# Reading a minibinder's interface with a DUF6265 protein

The target was a DUF6265 domain-containing protein from a Flavobacteriales bacterium. Its binding site was a stretch of β-sheet bordered by polar and charged loops.

Target sequence: MWHRWHLAFVISIACSSTDRSGRDPAADHRPTGTPVNVTDLFGQWVDHQDNGRTQVHEHWSRSADGTPSGLGFVLSGQDTIHIEHIALLTVRDTLHYAVSIGRHGGQATLFKLVHDRDSLVFTNPTHDMPQRIVYVPQGPEAWHVIVSGTQQGHRAEDHYHFERVRQEDQTP

Starting minibinder, 84 residues: MSKEEKVKKAFKQLTKDAKNILNLEDEKARKLVEMMEKWAESGKEITLEQLEEVLEKLEDLEEEFGVAAAVLIELIEEIIEKKK

Structure prediction before any mutation:
């Protein structure tokens, strides 16, 4: 199984009781909210976890053919312990979040865009884990990413709080 | 819808997806898409041998096209499973 970055890595310390789920009145209606633009993903982003001992990175750019593409990787100290390649591709006339470990011989998993107001929501209900990936913009300098699903009857959620990397930290 | 109609419809859609996400300035990618278009438009049943040939050519493109080829490979493998 390739997606170790959201499955076995449980950071219990990250259970700070966040109240961002606030109480909002349920909105039942046709398309409300602010469209989320995928081009706002471009840049280098990091979530410093475990007092900086673990760093989760997402580097997003436009590939030569114009495709929004991401590189997700996890550092433990100076060691890279996980790498994923991501592309936003139009498949069957709908945008999909496509994830592959390694570019050759790897399997690609597709998550279909199902919602793009206030957040980007990608789902794959038949995938073992996760079934849902959510990108919530937090102003121009941050993203809250939520990776979730049910595995063997148990619900799990992983939260990533990405902040834009400073210039001196963006070395290739 | 019959199994064969489902396979044909899925193959036609895969052809559109391949055309959309591969860089057709690349000669190999263009030839592959042209072959798929010819078969999708033929009106004939898509054979397992044809599906496996498309898979093989997509695997040849995987090094150059990365995630885009990997996606198409997953999609055609789904079609192959339906055909079997």
């Amino acid at each position: 199984m390739w997606h170790r970055w959201h499955l076995a890595f449980v950071i219990s310390i990250a259970c700070s009781s966040t109240d961002r789920s606030g109480r909002d009145p349920a909105a039942d209606h046709r398309p409300t909210g602010t469209p989320v633009n995928v081009t706002d993903l471009f840049g280098q982003w990091v979530d410093h976890q475990d007092n900086g001992r673990t760093q989760v990175h997402e580097h997003w750019s436009r590939s030569a053919d114009g495709t929004p593409s991401g590189l997700g990787f996890v550092l433990s100290g100076q060691d890279t312990i996980h790498i994923e390649h991501i592309a936003l591709l139009t498949v069957r006339d709908t945008l999909h979040y496509a994830v592959s470990i390694g570019r050759h011989g790897g399997q690609a998993t597709l998550f279909k865009l199902v919602h793009d107001r206030d957040s980007l929501v990608f789902t794959n209900p038949t995938h073992d884990m996760p079934q849902r990936i959510v990108y919530v913009p937090q102003g121009p300098e941050a993203w809250h990413v939520i990776v979730s699903g049910t595995q063997q009857g148990h619900r799990a959620e992983d939260h990533y709080h990405f902040e834009r990397v400073r210039q001196e930290d963006q070395t290739p | 819808m019959s199994k064969e109609e489902k396979v044909k419809k899925a193959f036609k859609q895969l052809t559109k997806d391949a055309k959309n996400i591969l860089n057709l300035e690349d000669e190999k990618a263009r030839k592959l898409v042209e072959m798929m278009e010819k078969w999708a438009e033929s009106g004939k049943e898509i054979t397992l041998e044809q599906l496996e040939e498309v898979l093989e050519k997509l695997e040849d493109l995987e090094e150059e096209f990365g995630v885009a080829a990997a996606v198409l490979i997953e999609l055609i493998e789904e079609i192959i499973e339906k055909k079997k």

All structures and binding effects here were computed, and none were measured.

At the start, the binder's helix 1 placed Q13, D17 and I21 against target R92, V91 and L89. Helix 4 lay across the sheet, making contact through V67, V71 and E74. Each variant was built on and compared with the best design so far, called the reference.

## Helix 1, helix 4 and the loop before it

G66N probably left the binder holding the target far less tightly. Binder G66, in the loop before helix 4, had no lasting target contact, and the variant could not be placed reliably. Glycine allows unusual backbone angles, which this turn may have needed.

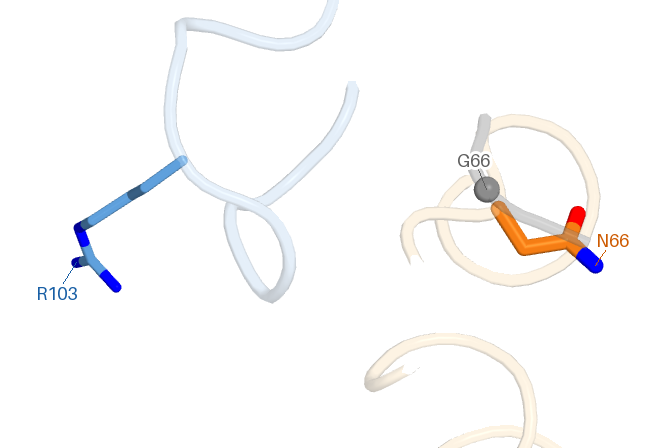
G66N near target R103, with the old side chain in gray, the new one in orange and target residues in blue. Dashes in these pictures mark polar contacts in a single prediction; the text goes by what most predictions agree on, which may be fewer bonds.

The A70F form was predicted to grip the target far less tightly. Binder A70, on helix 4, only grazed target G106 and A108, and with phenylalanine no convincing complex emerged. A rigid ring may have been hard to fit beside that target loop.

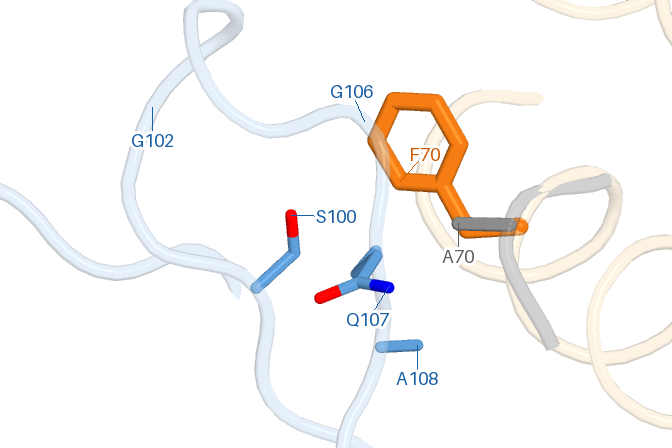
A70F with target S100, G106, Q107 and A108.

The D17I variant was expected to bind far more weakly than the reference. Binder D17 had rested against target V91 and hydrogen-bonded to the backbone of R92. An isoleucine side chain cannot make that bond, perhaps explaining why the variant's position on the target became uncertain.

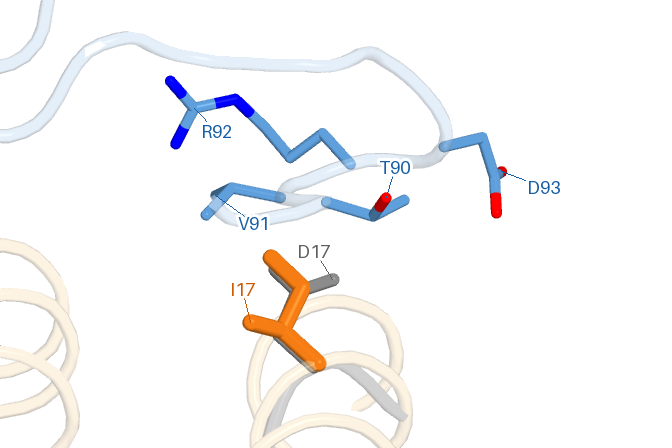
D17I laid onto the earlier pose, beside target V91, R92 and D93.

Modelled binding after A70T was far worse than the reference's. Alanine's light touch on target G106 and A108 gave way to an unreliable complex. Threonine branches close to the backbone and suits helices poorly, so it may have disturbed helix 4.

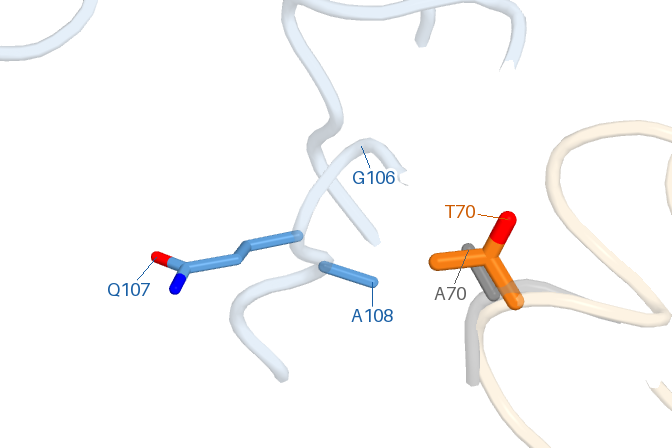
A70T with target G106, Q107 and A108.

The predicted affinity of V67I+E74N exceeded that of the reference. Binder V67 had touched target H85, A87 and A98, whereas the longer isoleucine lay against I86, A98, V99, S100 and A108. Farther along helix 4, E74 had leaned on target A108, and N74 hydrogen-bonded to that residue's backbone. Fuller packing, the new bond or both could have helped, since neither mutation was tried alone. The pair was carried forward as the new reference.

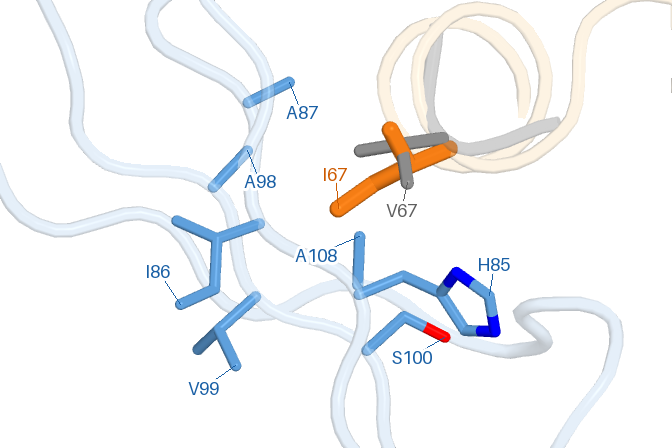
V67I among target H85, I86, A87, A98, V99, S100 and A108.

## Helix 3 and the contacts along the sheet

E63D probably left the binder attached less tightly. Neither glutamate nor aspartate at this helix 3 position kept in touch with the target, so contacts did not explain the loss. Aspartate's lower preference for helices was one possible cause.

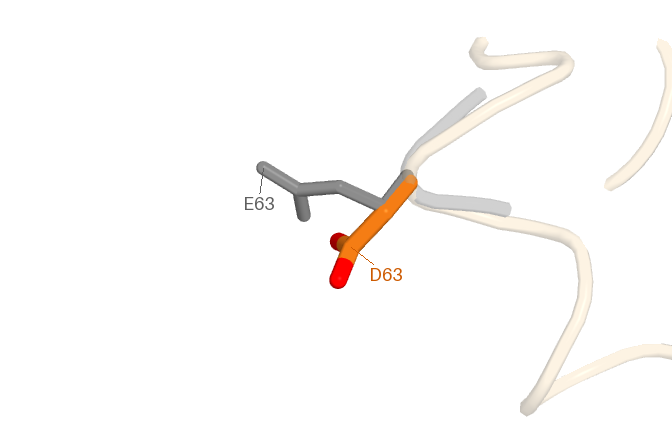
E63D, with no target residue close enough to draw.

The D17S form was computed to hold the target far more loosely. It had no dependable bound position. Serine can form hydrogen bonds, but it is shorter than aspartate and uncharged, and may have failed to reproduce the contacts with target V91 and the R92 backbone.

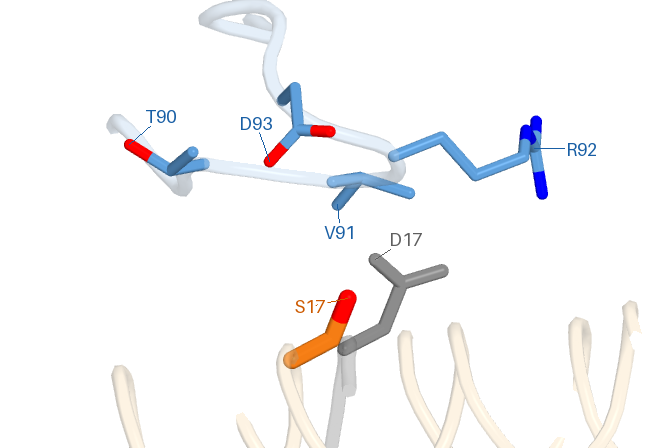
D17S beside target T90, V91, R92 and D93.

Compared with the reference, I67T was expected to bind far more weakly. Binder I67 had nestled into the sheet around target I86 and A98, while the threonine variant found no clear seat. Threonine is smaller and carries a hydroxyl, which is costly to bury without a partner and probably suited this largely nonpolar patch poorly.

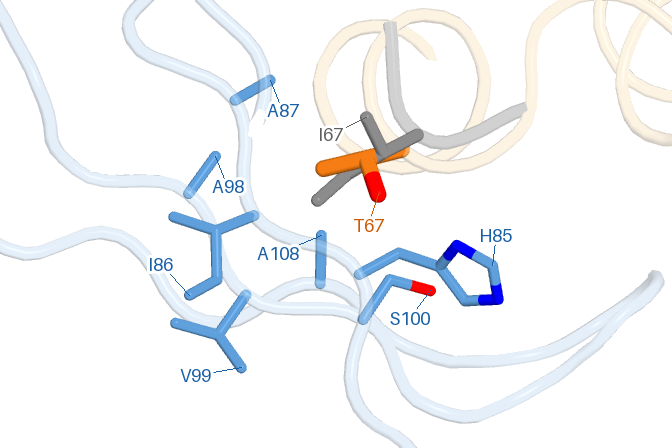
I67T with target I86, A98, V99 and S100.

Predicted binding after I67R was also far worse than the reference's. No trustworthy arrangement replaced isoleucine's packing on the sheet. Arginine's length and charge both seemed ill matched to that patch.

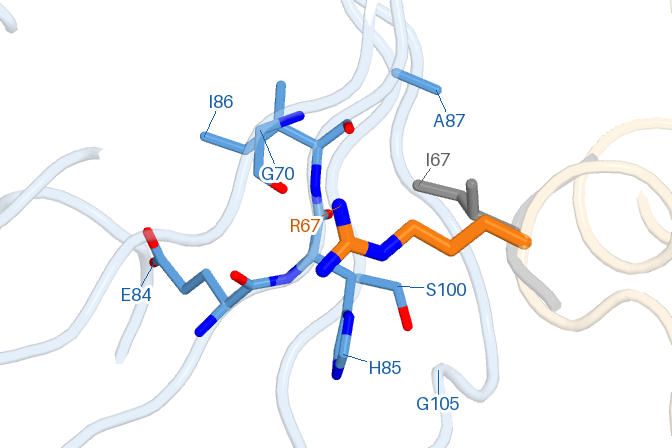
I67R laid onto the earlier pose, near target E84, H85, I86 and S100.

The computed affinity of Q13L+V71A trailed far behind the reference's. Binder Q13 had lain against target R92, and V71 against target L89 and L110, but the variant's contacts could not be assigned. Alanine may have left a gap between the leucines, although the loss of polar Q13 could also have been responsible.

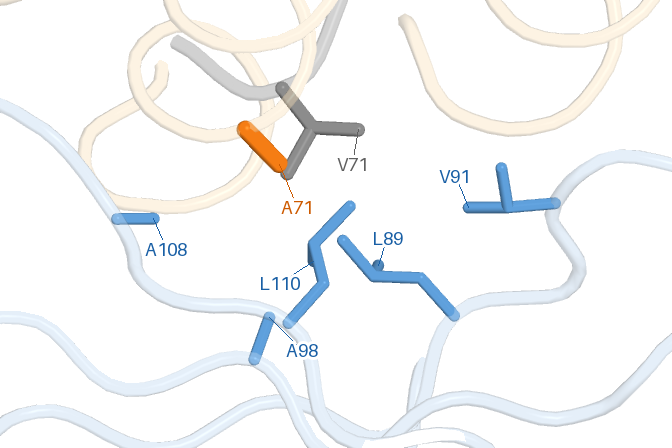
V71A with target L89, V91 and L110.

## Beside the target's loops

A70G probably loosened the binder's hold. Glycine brushed target G106 and A108 as alanine had, and binder I67 even gained a contact with target A87. The contacts therefore offered no explanation, though glycine's flexibility may have destabilized helix 4.

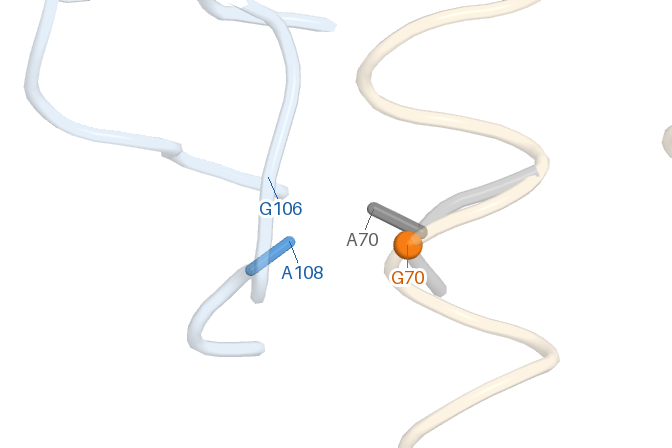
A70G beside target G106 and A108.

The N23Q form was predicted to grip about as tightly as the reference. In this binder loop, both asparagine and glutamine rested against target D65. Lengthening the amide side chain apparently added nothing, and the mutation was not kept.

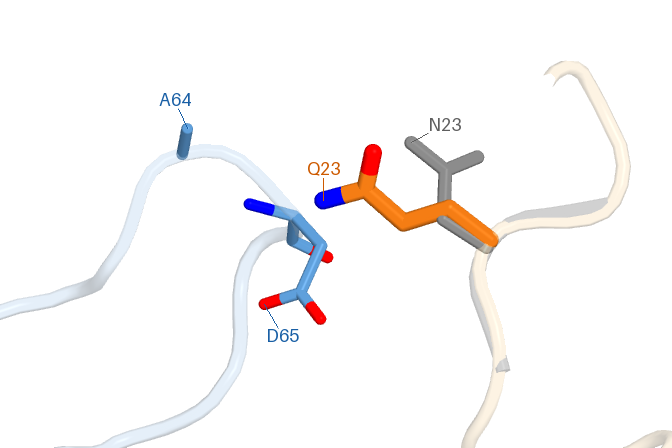
N23Q near target A64 and D65, with the old binder laid onto the new pose.

The A68K variant was expected to bind more tightly than the reference. On helix 4, A68 had scarcely reached target L89. Lysine lay along target T67 and L89, hydrogen-bonded to T67 and formed a salt bridge with D65. It seemed to suit this boundary because its hydrocarbon stem could cover the sheet while its charged tip reached polar partners. A68K joined the reference.

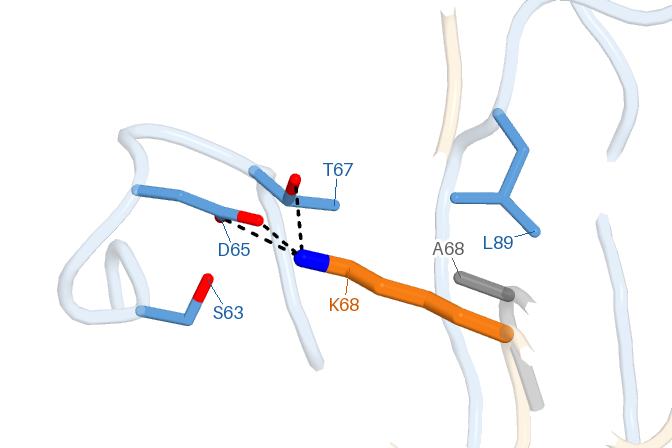
A68K with target S63, D65, T67 and L89.

Modelled binding after D17E+N20D was far worse than that of the new reference. Binder E17 kept the hydrogen bond to the target's R92 backbone, but packed against R92 instead of V91, and binder Q13 lost its own R92 contact. Binder position 20 made no consistent target contact before or after. The longer glutamate may have upset the local fit, or the extra charge at 20 may have hurt; the two could not be separated.

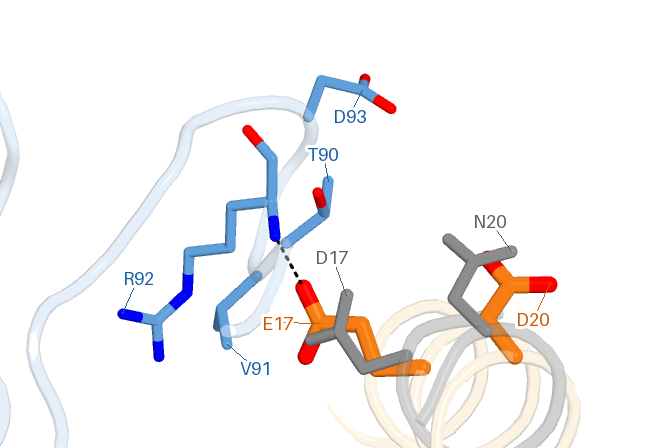
D17E+N20D near target V91, R92 and D93.

## The face of helix 4 and the scaffold behind it

The affinity predicted for I67Y fell far short of the reference's. Tyrosine hydrogen-bonded to target S69 and touched A87, but gave up isoleucine's contacts with I86, A98, V99 and S100. The ring was apparently too large for the same seat, and its new bond did not compensate.

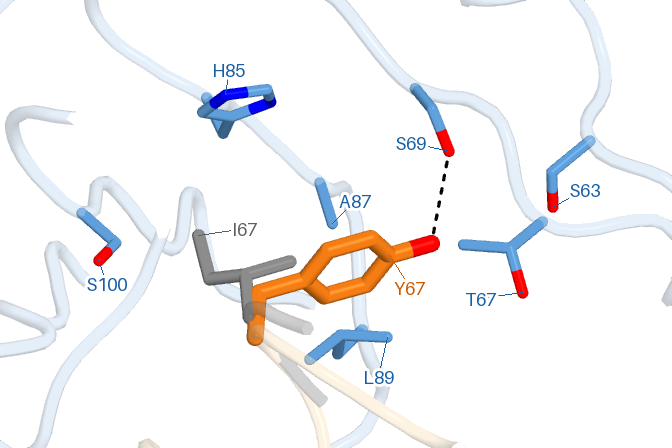
I67Y with target S69, H85, A87 and S100.

A70R probably left binding about as tight as before. Where alanine had made only glancing contact, arginine lay against target G106, Q107 and A108 and hydrogen-bonded to the G106 backbone. Size alone thus seemed not to be the obstacle here: arginine is flexible and, like alanine, favors helices more than phenylalanine, threonine or glycine do. Those three were tried on earlier references, however. The added contacts brought no clear gain, so alanine stayed.

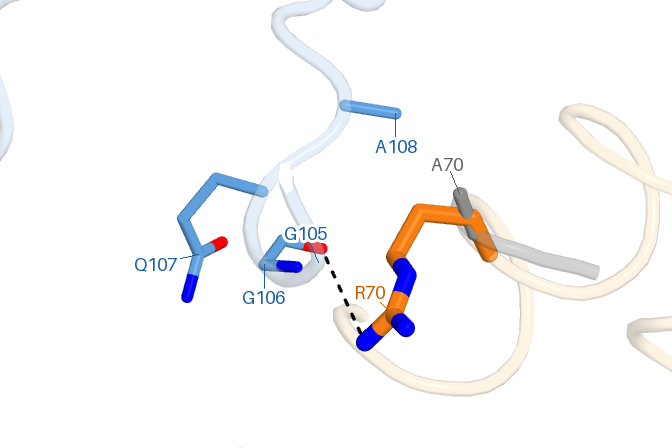
A70R with target G105, G106, Q107 and A108.

The V7I form was computed to grip about as well as the reference. Neither side chain at this helix 1 position engaged the target steadily, and the conservative swap was not retained.

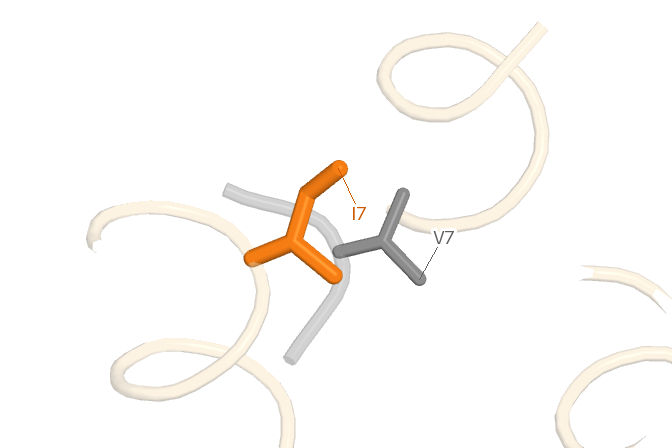
V7I, with no target residue near enough to show.

K28R+I46P was expected to bind about as tightly as the reference. Binder positions 28, in helix 2, and 46, in a loop, lacked persistent target contacts in either form. The reference was unchanged.

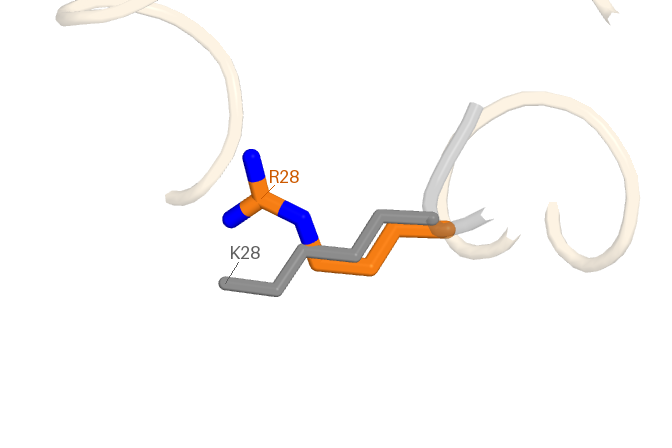
K28R, with no target residue within drawing range.

## The whole interface

The best design was V67I+A68K+E74N, predicted to bind far better than the start, with a confidently modelled interface.

Final sequence: MSKEEKVKKAFKQLTKDAKNILNLEDEKARKLVEMMEKWAESGKEITLEQLEEVLEKLEDLEEEFGIKAAVLINLIEEIIEKKK

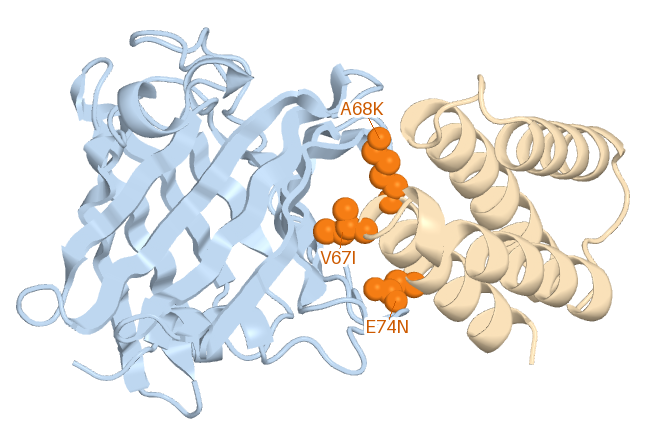
The final complex, with the target in pale blue, the binder in pale orange and side chains that differ from the start as orange spheres.

On helix 4, the predictions favored a medium-sized nonpolar side chain at binder position 67, against target I86 and A98 through S100, and a lysine at 68 reaching target D65 and T67. Binder V71 covered target L89 and L110, and N74 bonded to the target's A108 backbone, though neither position was tested alone.

On helix 1, they favored aspartate at 17, meeting target V91 and the R92 backbone, with Q13 alongside. The final model also had salt bridges from binder K16 to target D93 and binder E78 to target R92, plus a hydrogen bond from binder E62 to the target's G105 backbone, none probed by mutation.

The predictions argued against polar, charged or aromatic replacements at 67, against replacing G66 or D17, and against shortening E63. At binder position 70, they favored helix-friendly alanine or arginine over phenylalanine, threonine or glycine.